# Side-chain changes in a minibinder for a PaaI family thioesterase

The target is a PaaI family thioesterase from Vibrionaceae.

Target sequence: MKKFGIRQKYMVGKSELEHFFETEFPQADFLIEHVSEEKVVIKKVINKQHVRPGNTISGPTLMEVADAALYVAVLSKSNLSKMALTSGININFLRKPEASQNIVAECSILKLSPKSAYGEVSIYSEESRVLVARATGTYIIPSVQ

Starting binder: SNHSFDFFDPAALRRFGSILDELLDQVARGEARQVTRSFKASDGTYELTAMQDGTVEFNFQRN

Predicted structure:
Amino acid sequence: MKKFGIRQKYMVGKSELEHFFETEFPQADFLIEHVSEEKVVIKKVINKQHVRPGNTISGPTLMEVADAALYVAVLSKSNLSKMALTSGININFLRKPEASQNIVAECSILKLSPKSAYGEVSIYSEESRVLVARATGTYIIPSVQ
Amino acid sequence: SNHSFDFFDPAALRRFGSILDELLDQVARGEARQVTRSFKASDGTYELTAMQDGTVEFNFQRN
């Protein structure tokens, strides 16, 4: 039995998500900053491997962070459906992010069904809050085993 | 299991990064007003469009 109010809106919180990544995906290299019904926030700490010549953060790094934010948000709303899979993603790279700052991705799920999720991600430079990229994506949520 | 994390083909991701850097440089030098490049990889299709104002639109569609 659900403990409070609307049961179809139950979500997995920050601490349980952190434990999930520690055990299931130890290679994941980002921090979960915030988890609520409205959004998920993750942070990517930037080091040399993420930097292109010219001291900006690489496109592949931004793409991986956008997808990670979507995945964390889907896990939160799907009771850790770990086999969920990106079917497509659109990203607009708006400004070159300075490598001197970490990046922060904010993700909201805009539509959720038992089989899929559609979300949006905004990626900012952490200190300046400059919007460097904007993404939308769809995840497919496979039926239970 | 430590793998089933949803990420892109590593070789495709490196190719995407290289193409993105190239397109950004082309637009910065004024060589094109808009350029689209696409390629297929084992996991899907990658498409980049660089625009004159220095933005790039990227699309990925899984197989």

All structures and binding effects described here are computed predictions rather than laboratory measurements.

## E57→N and F60→Q

Q: Is the mutant with E57→N and F60→Q predicted to bind more strongly than the starting binder, our first template?

A: No, far more weakly. Both changes sit in the binder's third strand, which pairs with a target strand. N57 loses the hydrogen bond to target N90, and Q60 pairs its backbone with target S87 instead of I89 as the binder shifts. Either change could be responsible.

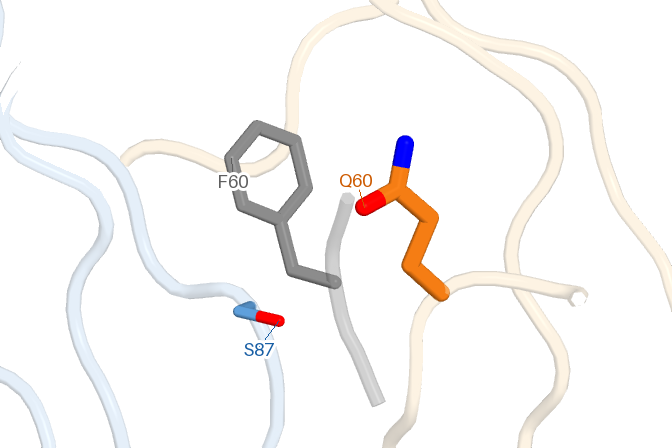
F60→Q near target S87, with the old binder overlaid on the new pose, the old side chain gray, the new orange and the target blue. These views use one predicted model apiece and draw its polar contacts as dashes; only those that persist from model to model count as bonds in the text.

## D6→S

Q: What verdict would you give D6→S for binding the target?

A: Favourable; predicted binding goes up. In the binder's N-terminal loop, D6 only grazes target L85, whereas S6 rests against target E64. Removing a negative charge probably lets the loop settle beside that glutamate. This mutant becomes the template.

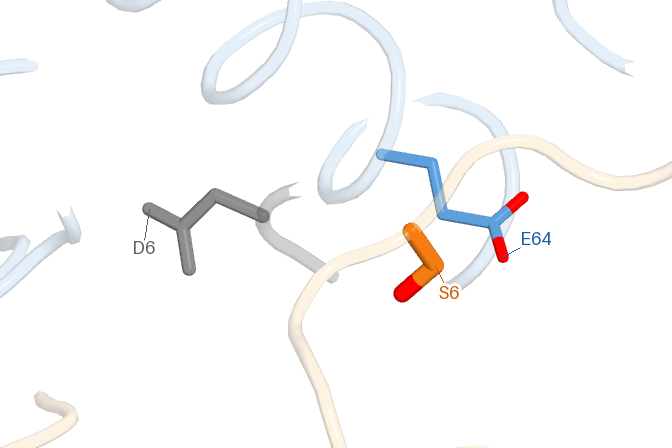
D6→S beside target E64, with the old binder overlaid on the new pose.

## S6→E and F58→H

Q: Do S6→E and F58→H strengthen the binder's hold?

A: No, modelled binding gets much weaker. E6 restores the loop's negative charge and loses contact with target E64. H58 keeps the strand's contacts with target M63 and I91, but sets a polar ring against these hydrophobic residues. Both are plausible costs.

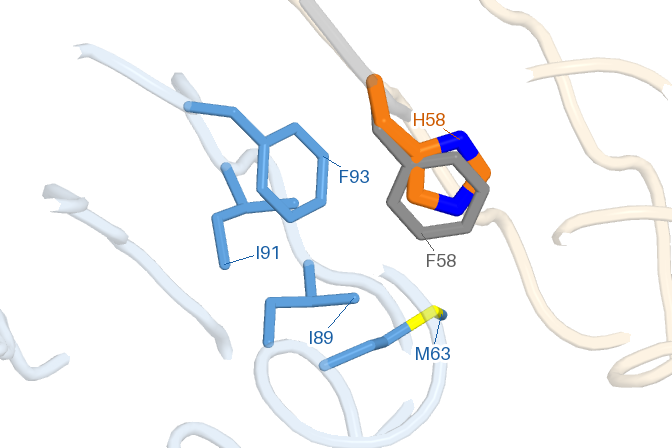
F58→H among target M63, I89, I91 and F93.

## F7→Y and R62→L

Q: If we make F7→Y and R62→L, do we lose affinity?

A: Yes, predicted affinity falls sharply. The binder's loop residue F7 lies against target F25, Y71 and L85, while Y7 merely brushes target D67. At the strand's end, L62 loses a hydrogen bond to the backbone of target T86, and the binder shifts. The added hydroxyl may suit the nonpolar patch poorly, though its effect is not isolated.

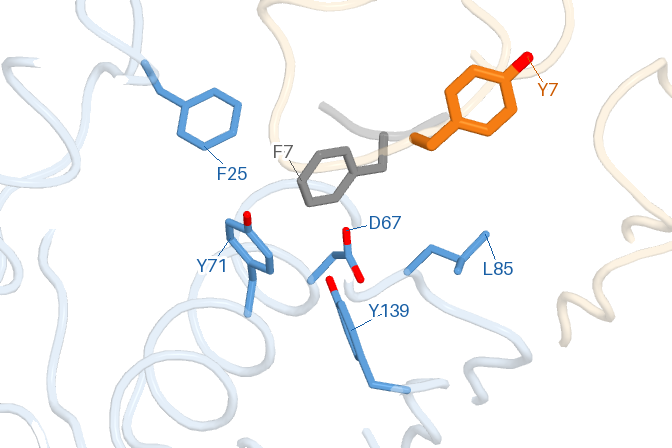
F7→Y with target F25, D67, Y71 and L85.

## F5→Y and N59→L

Q: How should the mutant with F5→Y and N59→L rank against the template?

A: Below it in predicted binding. From the binder's loop, F5 reaches into a hydrophobic pocket formed by target F21, F25, A28, F30, A68 and Y71. The more polar Y5 loses F21, A68 and Y71. On the strand, L59 still touches target N90 but gives up its hydrogen bond.

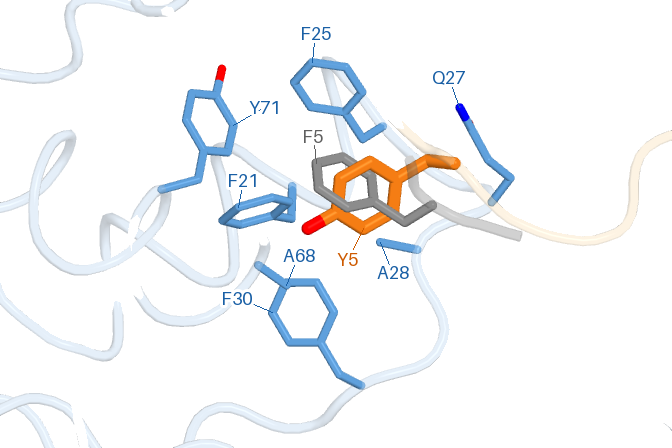
F5→Y with target F21, F25, F30, A68 and Y71.

## F8→I and F16→W

Q: Do F8→I and F16→W make the binder stickier?

A: No, it is predicted to be far less sticky. In the binder's helix, F16 fits against target G59, P60, M63 and F93; W16 finds no lasting contact, perhaps because it is too bulky. In the loop, I8 keeps target M63 but loses D67.

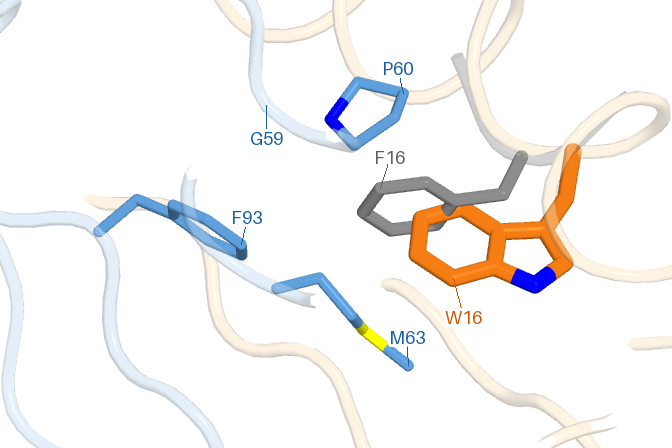
F16→W with target G59, P60, M63 and F93.

## F60→Q

Q: Is the mutant with F60→Q alone a stronger binder?

A: No, it is predicted to be much weaker. Binder F60 both lies against target I89 and pairs with its backbone. Q60 pairs with target S87 instead, and the binder sits differently. The hydrophobic ring seems to help keep the strands aligned.

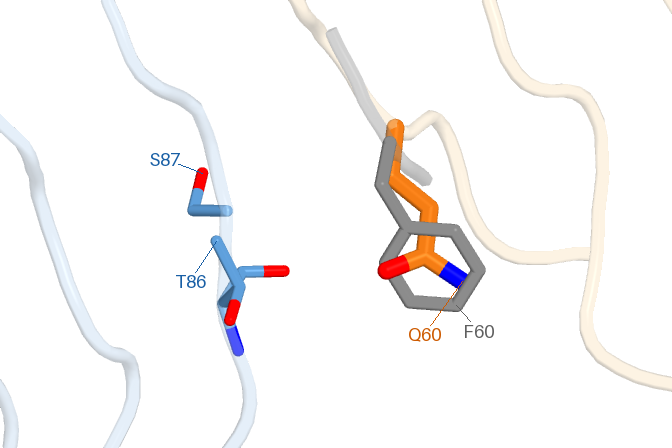
F60→Q near target T86 and S87, with the old binder overlaid on the new pose.

## Q61→N

Q: What verdict would you give Q61→N?

A: Neutral; computed binding is flat. The shorter amide loses the strand's hydrogen bond to the backbone of target S87, so that bond appears dispensable. The template keeps Q61.

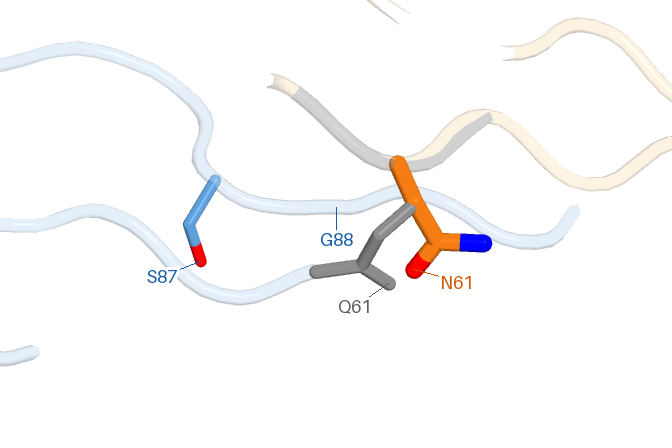
Q61→N beside target S87 and G88.

## F8→I and F60→Y

Q: Do F8→I and F60→Y strengthen the hold on the target?

A: No, predicted binding gets far weaker. I8 again loses target D67, while Y60 keeps its contacts with target I89 and adds T86. Elsewhere, binder F16 parts from target M63. These modest differences do not clearly explain so large a drop.

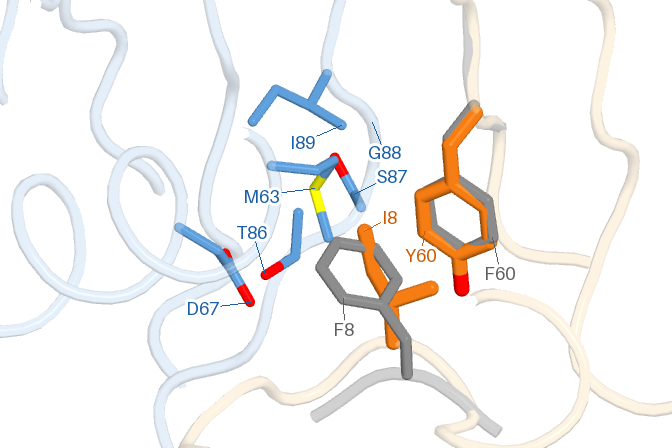
F60→Y and F8→I with target M63, D67, T86 and I89.

## F5→I

Q: If we make F5→I, do we lose affinity?

A: No, predicted affinity is kept. I5 retains target F21, F25, A28 and F30, although it no longer reaches A68 or Y71. The pocket apparently accepts a hydrophobic side chain without a ring. The template keeps F5.

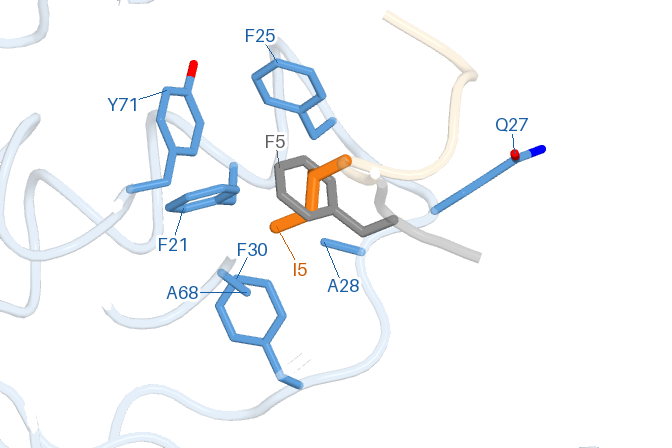
F5→I with target F21, F25, A28, F30, A68 and Y71.

## F58→Y and F60→L

Q: Where does the mutant with F58→Y and F60→L rank?

A: Far below the template in modelled binding. Y58 hydrogen-bonds to target T86 and moves its backbone pairing from target I91 to I89, the former partner of binder F60. L60 hardly meets the target, and binder F5 loses part of its pocket. The strand appears to have slipped by two residues.

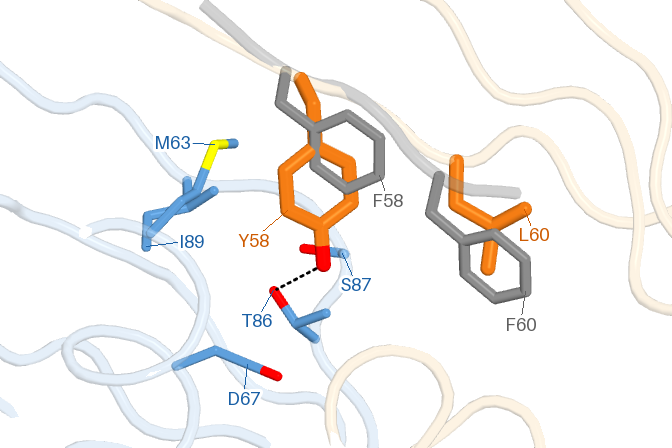
F58→Y and F60→L near target M63, T86 and I89, with the old binder overlaid on the new pose.

## S6→A and L13→F

Q: Do S6→A and L13→F make the binder stickier?

A: No, much less sticky, by prediction. A6 lacks serine's hydroxyl and loses target E64. In the helix, F13 keeps target M63 and E64 and adds P60. Extra contact need not mean a better fit: the ring may crowd the site, or the loop may miss its polar group.

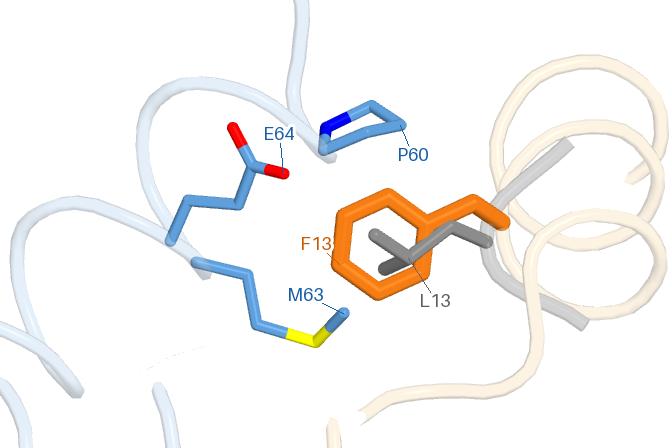
L13→F against target P60, M63 and E64.

## E57→D and N59→Y

Q: Is the mutant with E57→D and N59→Y a stronger binder?

A: No, it is expected to bind about as well. D57 hydrogen-bonds to target N92 instead of N90, and Y59 touches target N90 without a hydrogen bond. These strand positions seem adaptable, and the template stays unchanged.

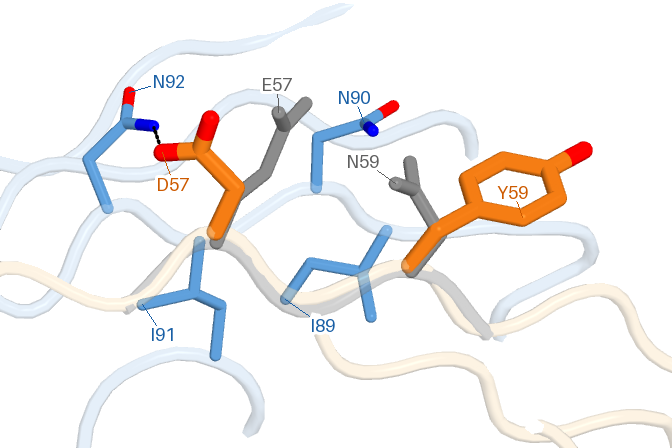
E57→D and N59→Y along target I89, N90, I91 and N92.

## S6→K

Q: What verdict would you give S6→K?

A: Neutral; predicted binding holds steady. K6 forms a salt bridge with target E64, but the cost of restraining and desolvating lysine may cancel the benefit. The result fits the idea that avoiding negative charge matters most here. The template keeps S6.

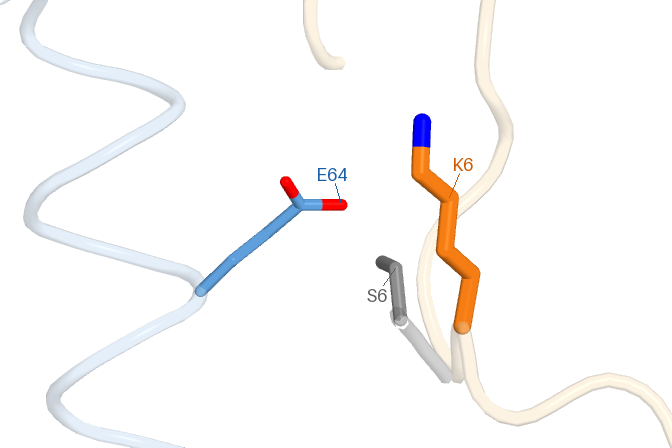
S6→K beside target E64.

## L20→E and F58→V

Q: Do L20→E and F58→V strengthen the binder's hold?

A: Yes, they strengthen predicted binding. In the helix, L20 only skims target G59, whereas E20 hydrogen-bonds to its backbone and lies against target F93. V58, a hydrophobic residue well suited to strands, keeps target M63 and I91 and also reaches F93. Neither change can be credited alone, and both enter the template.

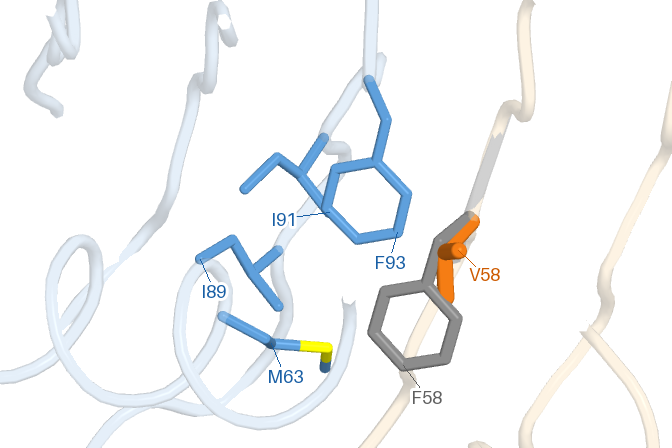
F58→V among target M63, I89, I91 and F93.

## L13→V

Q: If we make L13→V, do we lose affinity?

A: No, computed affinity is about the same. The smaller helix residue keeps target P60 and lets go of E64, suggesting that this contact adds little. The template retains L13.

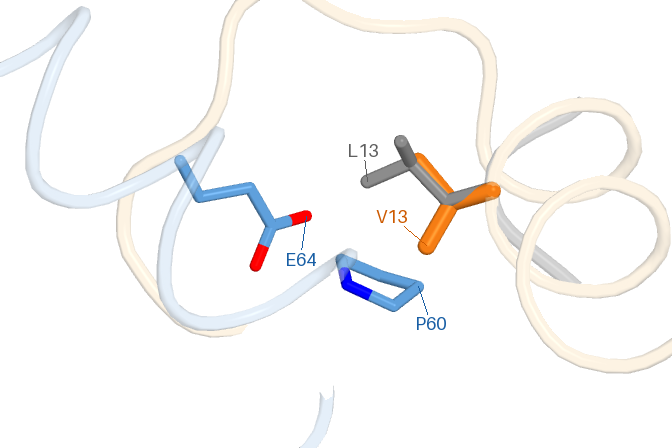
L13→V near target P60 and E64.

## R62→K

Q: How should the R62→K mutant rank against the template?

A: Level with it in predicted binding. K62 loses the hydrogen bond to target T86, but still lies along target L85 and pairs with the backbone of S87, which seems sufficient. The template keeps R62.

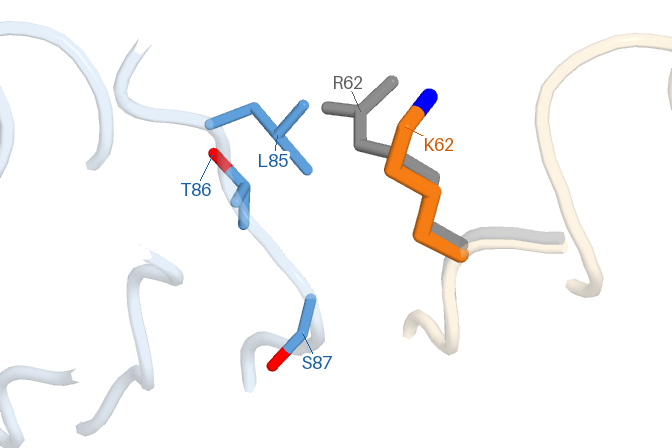
R62→K along target L85, T86 and S87.

## L24→D and G54→W

Q: Do L24→D and G54→W make the binder stickier?

A: No, it is modelled as far less sticky. Both original residues scarcely reach the target. In the helix, D24 gains salt bridges with target R52 and K96; on the strand, W54 covers target F93 through K96. However, binder E20 and V56 lose their packing against target F93, as does V58 against target I91. The new contacts may displace more valuable ones.

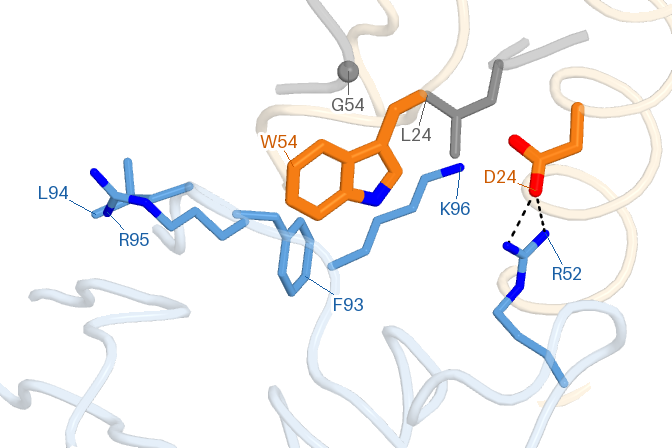
G54→W and L24→D with target R52, F93, L94, R95 and K96.

## The resulting design and the target's preferences

The best design carries D6→S, L20→E and F58→V, and is predicted to bind far better than the starting binder.

Final binder: SNHSFSFFDPAALRRFGSIEDELLDQVARGEARQVTRSFKASDGTYELTAMQDGTVEVNFQRN

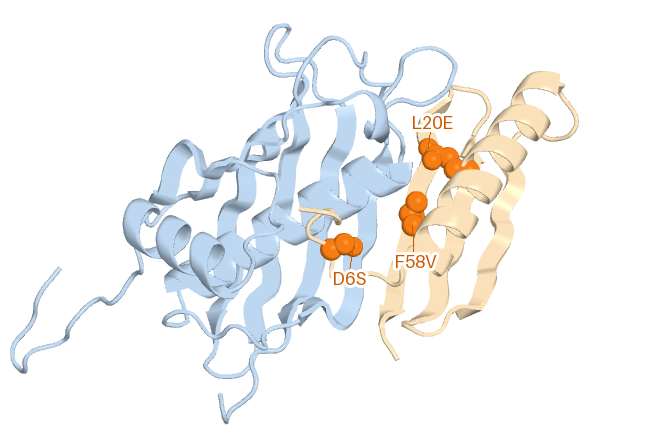
The final complex, with the target pale blue, the binder pale orange and the changed side chains as orange spheres.

The predictions favour a binder strand held in register, with V56, V58, F60 and R62 pairing with target F93, I91, I89 and S87. Phenylalanine is preferred at binder position 60, and valine serves at 58 alongside E20. Binder positions 57, 59, 61 and 62 tolerate some variation.

In the binder's loop, they favour phenylalanine or isoleucine at 5, phenylalanines at 7 and 8, and serine or lysine at 6, facing target E64. In its helix, they favour leucine or valine at 13, with F16 and E20 meeting target G59 and F93.

They argue most directly against aspartate at binder position 6 and glutamine at 60. With less certainty, since the changes come in pairs, they also disfavour polar rings at 5, 7, 58 and 60, isoleucine at 8, and added bulk at 13, 16 and 54.